Scientist: The target is the copper chaperone PCu(A)C from Thalassotalea euphylliae: MKLFVQLITAVTLFTASFHSVAKSAEIVVEDAYVREVIPGNSVTSAYMTITNQGGQAIKLVAAKSDDIPLIEIHEHTMHDGMMKMGQVAFVEIDANAQVKLQPMGLHLMMFDLEQPLAAGQQIAVTLVFDNNTSLDVNLPVRSIKTMKKQAKHHHH

The starting design is a 93-residue minibinder: MSEKEILTIEGVEKIYNKNKDDPKAFFKEASKIAGLLEEHAPNKKKKEFAKLMLDFLQIIKDKGLKNIKDKKVRKKLKAGIDVLFADYLELIN

A model of the two together, with the target as the first chain:
Amino acid sequence: MKLFVQLITAVTLFTASFHSVAKSAEIVVEDAYVREVIPGNSVTSAYMTITNQGGQAIKLVAAKSDDIPLIEIHEHTMHDGMMKMGQVAFVEIDANAQVKLQPMGLHLMMFDLEQPLAAGQQIAVTLVFDNNTSLDVNLPVRSIKTMKKQAKHHHH
Amino acid sequence: MSEKEILTIEGVEKIYNKNKDDPKAFFKEASKIAGLLEEHAPNKKKKEFAKLMLDFLQIIKDKGLKNIKDKKVRKKLKAGIDVLFADYLELIN
């Protein structure tokens, strides 16, 4: 009875890993996704929560994918009442801390898309850290139903 | 131009028209407008301010970017504006 319950719990955790969770020994990625491409655009963005379970700070320094020609780390900030957008060299994640890549903030900018990215697709991305660690993450493409409706209107 | 006037489509178009021949001045003013609009977006009129921001970003995409002759700079600015546009579209939900 107890062994059967433990087995079910382990299987449930394993299936969650296919959608939005990736792990290495000390790095956990959760809630990862790519935004569906708005018609007429050749760029999109990706988001995730990165947790450093290690005792030392690490830096996310790059992201790459066979499906995406160019990925950069970008940030949306406010400075002196002015909106600023731009590439950053890295994201530092302190020991036993987490960082969110989220709308209106840090994000992966994905350029030069040669193929449409459709909702339900999985995009493989490799995250590269300054400690010689790489982590492969599968990112679901998330639907933008309201944006699809608005984007068709803007194509007039 | 007052904050009140800036928070309308007509106000945004006036700033575009005033600066359309000076891309550096245009994008400096655009950054200030975006900051003012973003400051008001989380309040009780969240969807209304998001709509104004979408209209503003659309004006920049349609009219402001073509004044930038450097193709690499234009591409990078368009990419940032496209992501920000998508961010505000999600806020309308």

Where do they meet?

Colleague: Binder helix 4 lies across the target's strands, between target Arg35 and Glu72, while helix 2 touches target Met78, Met82 and Met83. Every structure and outcome here is a computed prediction, not a laboratory measurement. The template is the best design so far, and swaps carry forward only when they beat it.

Scientist: True or false: with p.Glu38Arg, p.Lys76Arg and p.Phe85Leu, the binder falls behind the template.

Colleague: False; it is predicted to bind about as well. On helix 4, Arg76 keeps the salt bridge to target Glu72 but leaves target Phe111. Arg38 loses the hydrogen bond to target His76, and Leu85 lets go of target His154. Those losses appear tolerable.

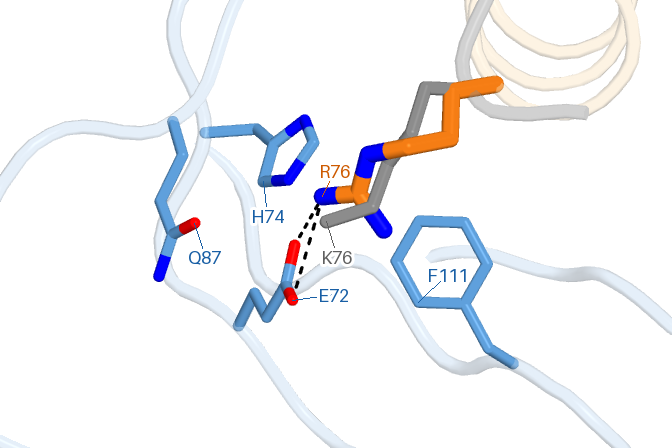
The p.Lys76Arg swap near target Glu72 and Phe111, with the old side chain gray, the new one orange and target residues blue. Only one of the repeated predictions is pictured each time, with dashes for its possible hydrogen bonds; the text goes by what most predictions agree on, which may be fewer bonds.

Scientist: I need at least the template's performance. Do p.Asn43Asp and p.Gly80Met clear that bar?

Colleague: No, predicted binding falls short. Loop residue 43 makes no steady contact either way. On helix 4, Met80 packs against target Met85, which glycine only grazed, but the binder shifts and its Ser31, Ala34 and Leu84 lose target Met83.

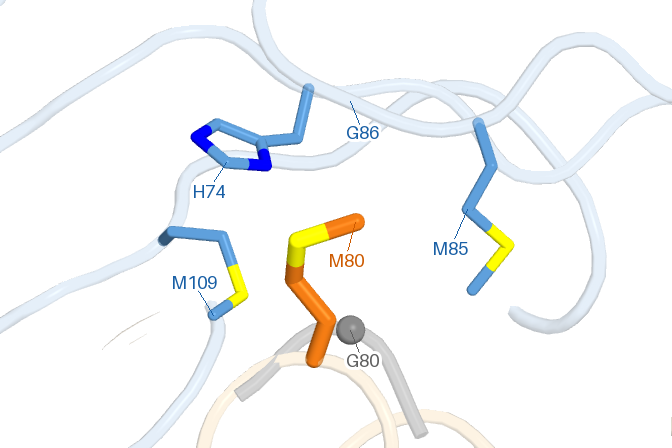
The p.Gly80Met swap near target His74, Met85 and Met109.

Scientist: Choose a label for p.Lys76Ile with p.Leu89Glu: beneficial, detrimental or neutral.

Colleague: Strongly detrimental, as predicted. Ile76 loses target Phe111 and cannot form the salt bridge to target Glu72. Further along helix 4, charged Glu89 only brushes target Met147, where leucine packed. Either loss could matter.

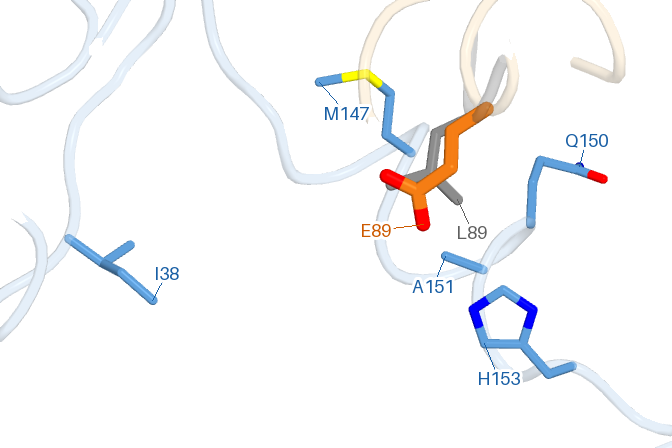
The p.Leu89Glu swap near target Met147 and Gln150.

Scientist: Do p.Lys78Ala, p.Ala79Tyr and p.Tyr88His make a better binder?

Colleague: No, a far poorer one in the model, with no reliable placement. All lie on helix 4: Lys78 grazed target Asn41, Ala79 sat against target Val43 and Phe111, and Tyr88 touched target Met104. Tyrosine may be too bulky at 79.

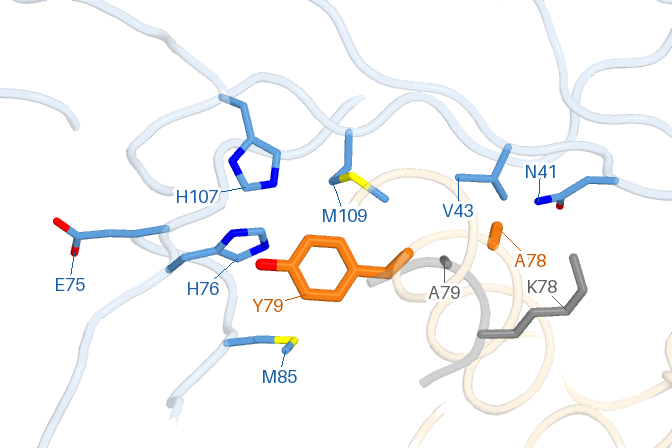
The p.Ala79Tyr and p.Lys78Ala swaps near target Asn41, Val43 and Met109.

Scientist: True or false: p.Lys32Phe, p.Leu89Ile and p.Glu90Asp weaken predicted binding.

Colleague: True, severely, and the placement becomes uncertain. Lys32 rested on target Met82, Leu89 on target Met147, and Glu90 paired with target Arg35. Aspartate keeps the charge but may lack the reach.

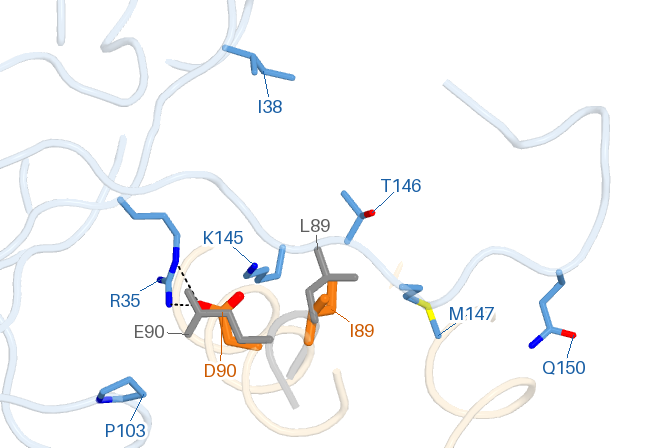
The p.Glu90Asp and p.Leu89Ile swaps near target Arg35, Met147 and Gln150.

Scientist: Does a trial of p.Lys24Glu, p.Phe27Leu, p.Phe49Ile and p.Gly80Met at least match the template?

Colleague: Yes, it surpasses it in predicted binding and becomes the template. Met80 now packs against target His74. The binder shifts, bringing helix 3's Leu52 and Met53 onto target Met78 and Met104, while Lys75 loses its salt bridge to target Asp112. The other swapped residues, on helices 2 and 3, make no steady target contact. Since Met80 also appeared in a losing trial, its companions seem to matter, perhaps through helix packing.

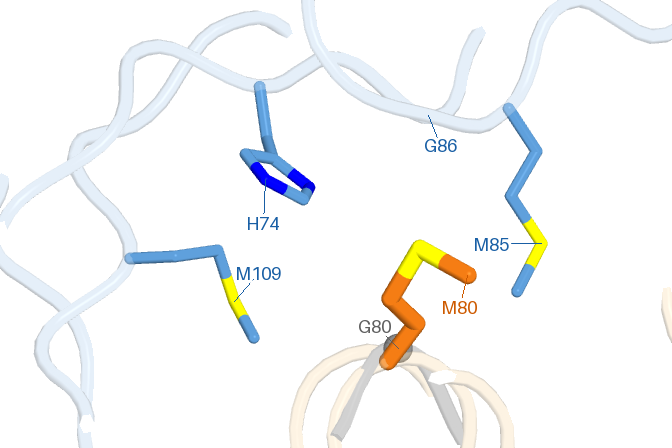
The p.Gly80Met swap beside target His74 and Met85.

Scientist: Beneficial, detrimental or neutral: p.Ile59Val, p.Lys63Phe, p.Met80Asn and p.Asp87Trp?

Colleague: Highly detrimental in the prediction, with no dependable arrangement. Helix 3's Ile59 and Lys63 touched target Met83, and Met80 touched target His74. Asp87, on helix 4, paired with target Arg35 and hydrogen-bonded to target Tyr47, His76 and the Met104 backbone. A bulky, uncharged tryptophan is unlikely to sustain that network.

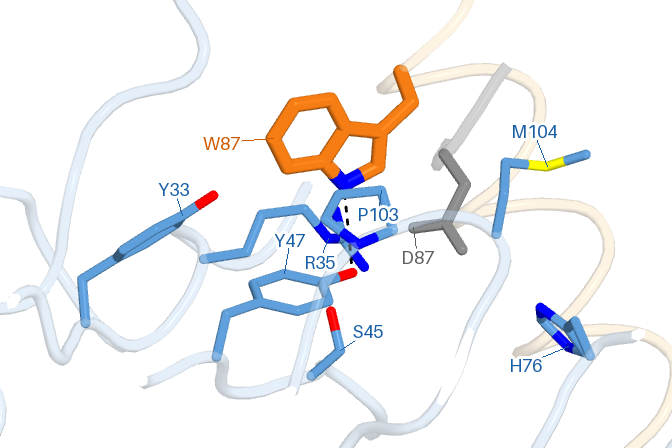
The p.Asp87Trp swap amid target Arg35, Tyr47, His76 and Met104.

Scientist: Is the version with p.Thr8Leu, p.Met80Trp and p.Asp87His the better binder?

Colleague: No, it is predicted to be much poorer and cannot be placed with confidence. Loop residue Thr8 had no steady contact. Histidine removes the negative charge facing target Arg35, and tryptophan may crowd target His74.

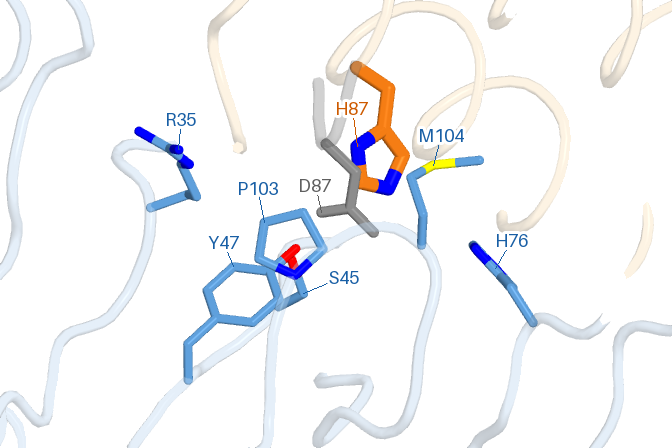
The p.Asp87His swap near target Arg35, Tyr47 and His76.

Scientist: True or false: with p.Ile81Glu and p.Leu84Ile, the binder no longer keeps up with the template.

Colleague: True; predicted binding drops sharply, leaving no trustworthy pose. On helix 4, Leu84 packed against target His76 and Met104, where isoleucine's earlier branching may fit badly. Ile81 only skimmed target Met85, so a charge there might instead disturb the binder's fold.

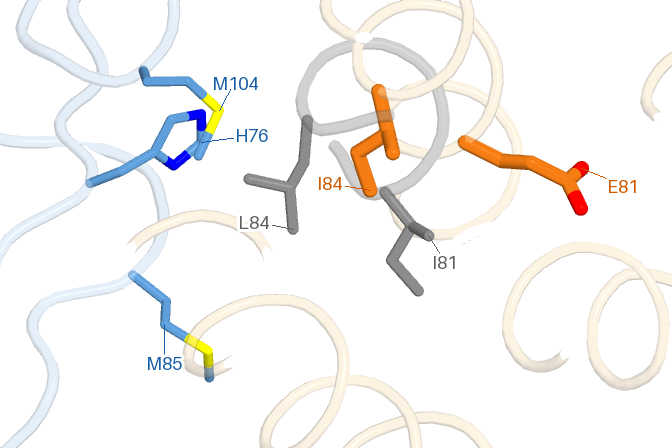
The p.Leu84Ile and p.Ile81Glu swaps near target His76, Met85 and Met104.

Scientist: Do p.Leu7His, p.Asp87Tyr, p.Tyr88Ile and p.Leu91Arg meet the template's standard?

Colleague: No, they fall far short in the model, and the position is unresolved. Loop residue Leu7 had no steady contact, while Tyr88 and Leu91 covered target Met104. Arginine brings charge to that nonpolar patch, and Asp87's carboxylate is gone again, though never as the sole change.

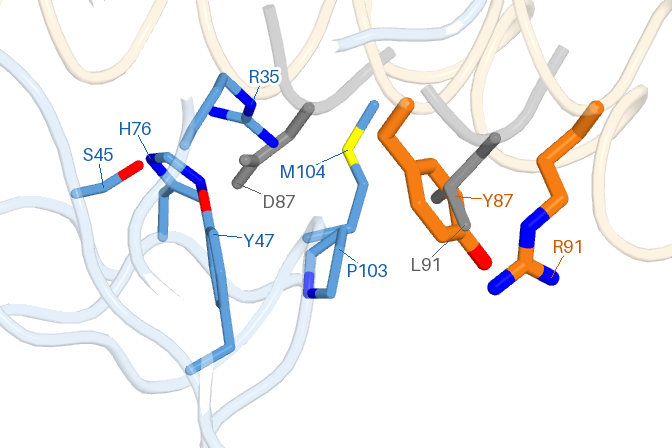
The p.Asp87Tyr and p.Leu91Arg swaps, laid onto the earlier pose, near target Arg35, Pro103 and Met104.

Scientist: Which label fits p.Tyr16His, p.Met53Arg and p.Asp82Glu?

Colleague: Detrimental, with a large predicted loss and no convincing pose. Helix 1's Tyr16 packed on target Ile38, Met53 on target Met104, and Asp82 grazed target Asn41. Making those two packing residues more polar may be costly.

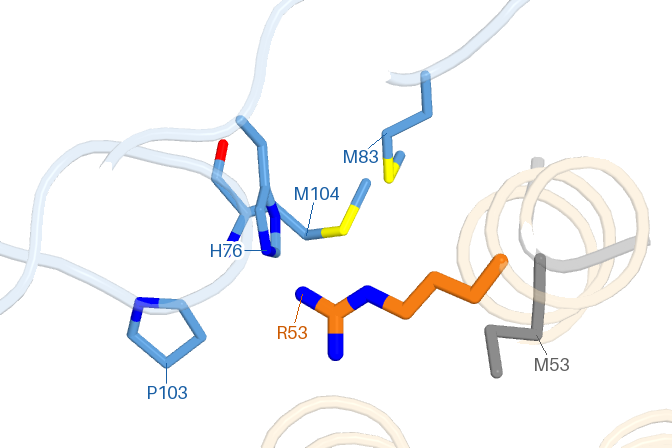
The p.Met53Arg swap near target Met83 and Met104.

Scientist: Do p.Ile9Val, p.Lys75Arg and p.Ala86Gln improve on the template?

Colleague: No, the predicted binder is poorer. Helix 1's Val9 adds target Met147 to its Lys148 contact. On helix 4, Arg75 gains a salt bridge to target Asp112, and Gln86 a backbone hydrogen bond with target Arg35. However, binder Phe56 and Ile59 leave target Met78, which may outweigh those gains.

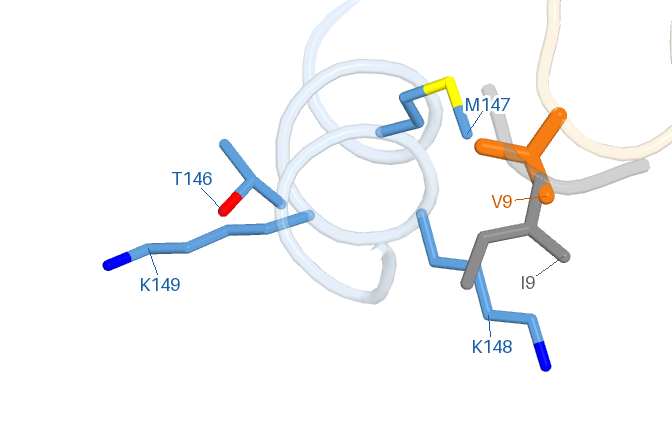
The p.Ile9Val swap near target Met147 and Lys148.

Scientist: True or false: p.Lys51Glu with p.Leu84Met lowers predicted affinity.

Colleague: True, it is expected to bind less well. Helix 3's position 51 makes no steady contact either way. Met84 keeps target His76 and reaches target Met83 and Met85, but both it and binder Met53 lose target Met104, a possible cause.

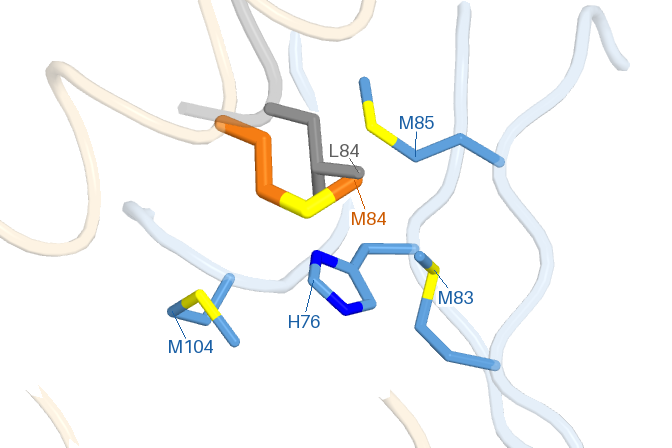
The p.Leu84Met swap among target His76, Met83, Met85 and Met104.

Scientist: Do p.Glu13Asp, p.Ala79Phe, p.Ile81Val and p.Glu90Gln clear the template's bar?

Colleague: No, predicted binding misses it widely. The binder sits differently, with none of these residues in steady contact. Glu13 and Ile81 were marginal before, but Ala79 fitted against target Val43 and Phe111, and Glu90 engaged target Tyr33 and Arg35. Bulk at 79 and lost charge at 90 are both suspects.

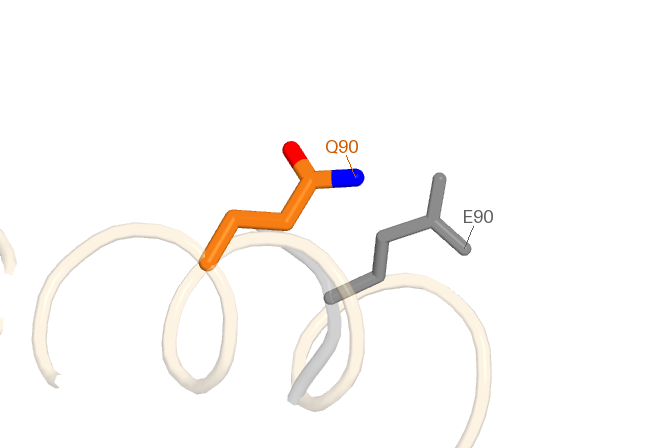
The p.Glu90Gln swap, with the old binder laid onto the new pose and no target residue close enough to draw.

Scientist: How would you label p.Leu52Gln with p.Met80Asp?

Colleague: Detrimental, by the prediction. Asp80 hydrogen-bonds to target His74 and touches target Met85, but Gln52 leaves target Met78, as do binder Phe56 and Ile59. The new bond apparently does not repay the lost packing.

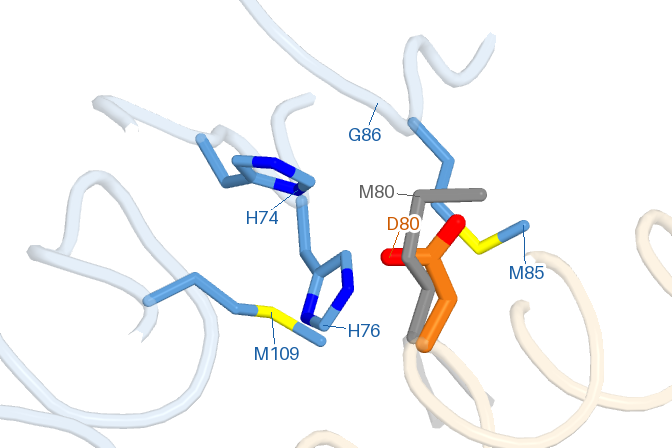
The p.Met80Asp swap near target His74 and Met85.

Scientist: Is the binder with p.Leu52Gln and p.Asp55Lys better than the template?

Colleague: Yes, it is predicted to be better, and it becomes the template. On helix 3, Gln52 keeps target Met78 and adds target Gly81, while Lys55 grazes that glycine instead of the methionine. The binder shifts: Met53 trades target Met104 for Met83, and helix 1's Glu13 and Asn17 reach target Ile38 and Asn41. Gln52 also featured in the previous trial, so its value seems to depend on context.

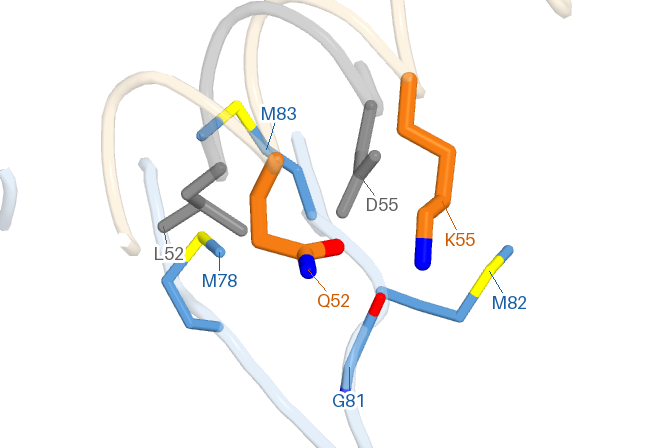
The p.Leu52Gln and p.Asp55Lys swaps near target Met78 and Gly81, with the old binder laid onto the new pose.

Scientist: True or false: p.Glu13Gln, p.Ile15Val and p.Ile59Lys leave the binder behind the template.

Colleague: False; predicted binding improves, making this the template. Glu13 simply packed on target Ile38, whereas Gln13 also hydrogen-bonds to the backbone of target Glu36 and Ile38. An amide can donate hydrogen bonds as well as accept them, which may suit this loop. Binder Asn17 also bonds to target Pro39's backbone. Position 15 still lacks steady contact, and 59 still grazes target Met82.

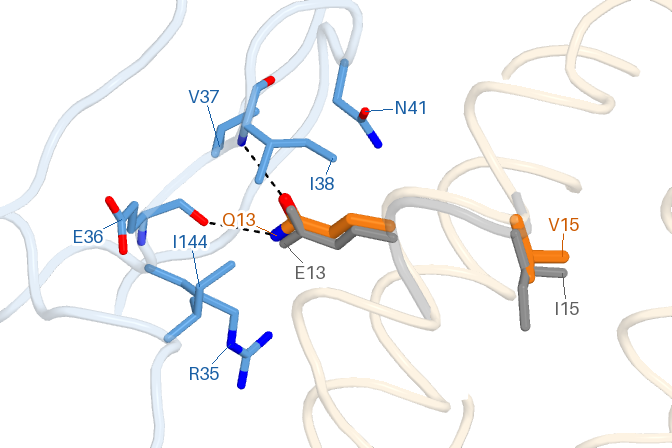
The p.Glu13Gln and p.Ile15Val swaps near target Glu36, Ile38 and Asn41.

Scientist: Do p.Tyr16Phe, p.Gly64Ser, p.Met80Gly and p.Leu84Met at least equal the template?

Colleague: Yes, they roughly match it in predicted binding, so the template stays. Gly80 gives up packing on target His74 and Met85, while Met84 keeps leucine's partners, this time including target Met104. Phe16 and loop residue Ser64 make no steady contact. Binder Gln13 and Asn17 lose hydrogen bonds to the target loop, and Phe56 gains target Met83. The contacts don't clearly explain the tie.

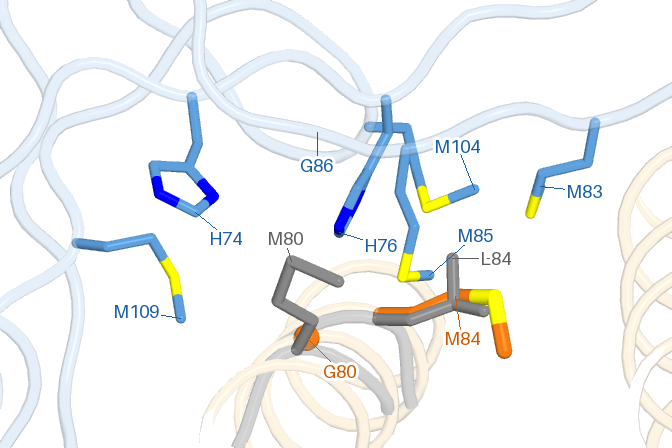
The p.Leu84Met and p.Met80Gly swaps near target His74, His76, Met85 and Met104.

Scientist: Which design is best overall?

Colleague: The template that gained Gln13, predicted to bind far better than the start, with a confidently modelled interface: MSEKEILTIEGVQKVYNKNKDDPEAFLKEASKIAGLLEEHAPNKKKKEIAKQMLKFLQKIKDKGLKNIKDKKVRKKLKAMIDVLFADYLELIN

It carries p.Glu13Gln, p.Ile15Val, p.Lys24Glu, p.Phe27Leu, p.Phe49Ile, p.Leu52Gln, p.Asp55Lys, p.Ile59Lys and p.Gly80Met.

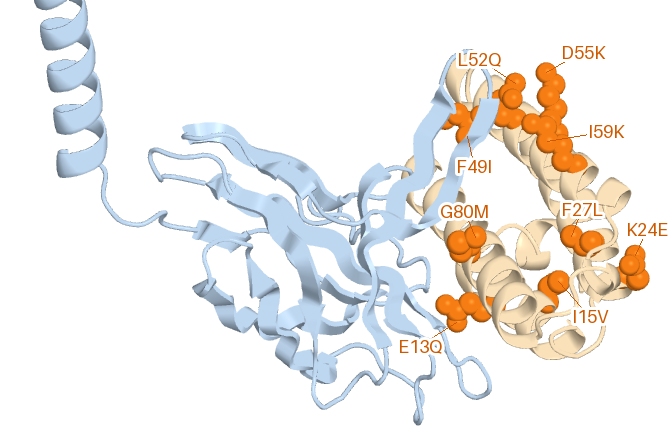
The final complex, with the target pale blue, the binder pale orange and side chains that differ from the start as orange spheres.

Scientist: So what does this target want from a binder?

Colleague: The predictions favor a helix 4 with charged ends to its contact face and a nonpolar middle. Keep Asp87 and Glu90 facing target Arg35, and a positive residue at 76 for target Glu72. Between them, they favor small Ala79 against target Val43 and Phe111, Val83 against target Met109, and leucine, or in some contexts methionine, at 84. Leu91 covers target Pro103 and Met104. Position 80 can take methionine or glycine, depending on its companions.

Around that core, they favor helix 3's Gln52, Met53 and Phe56 against the target's methionine-rich stretch, and amides at 13 and 17 for the loop around target Ile38. They disfavor rings at 79 or 87, a shortened or uncharged residue at 90, and arginine at 53 or 91. Because every trial combines swaps, these preferences remain inferences.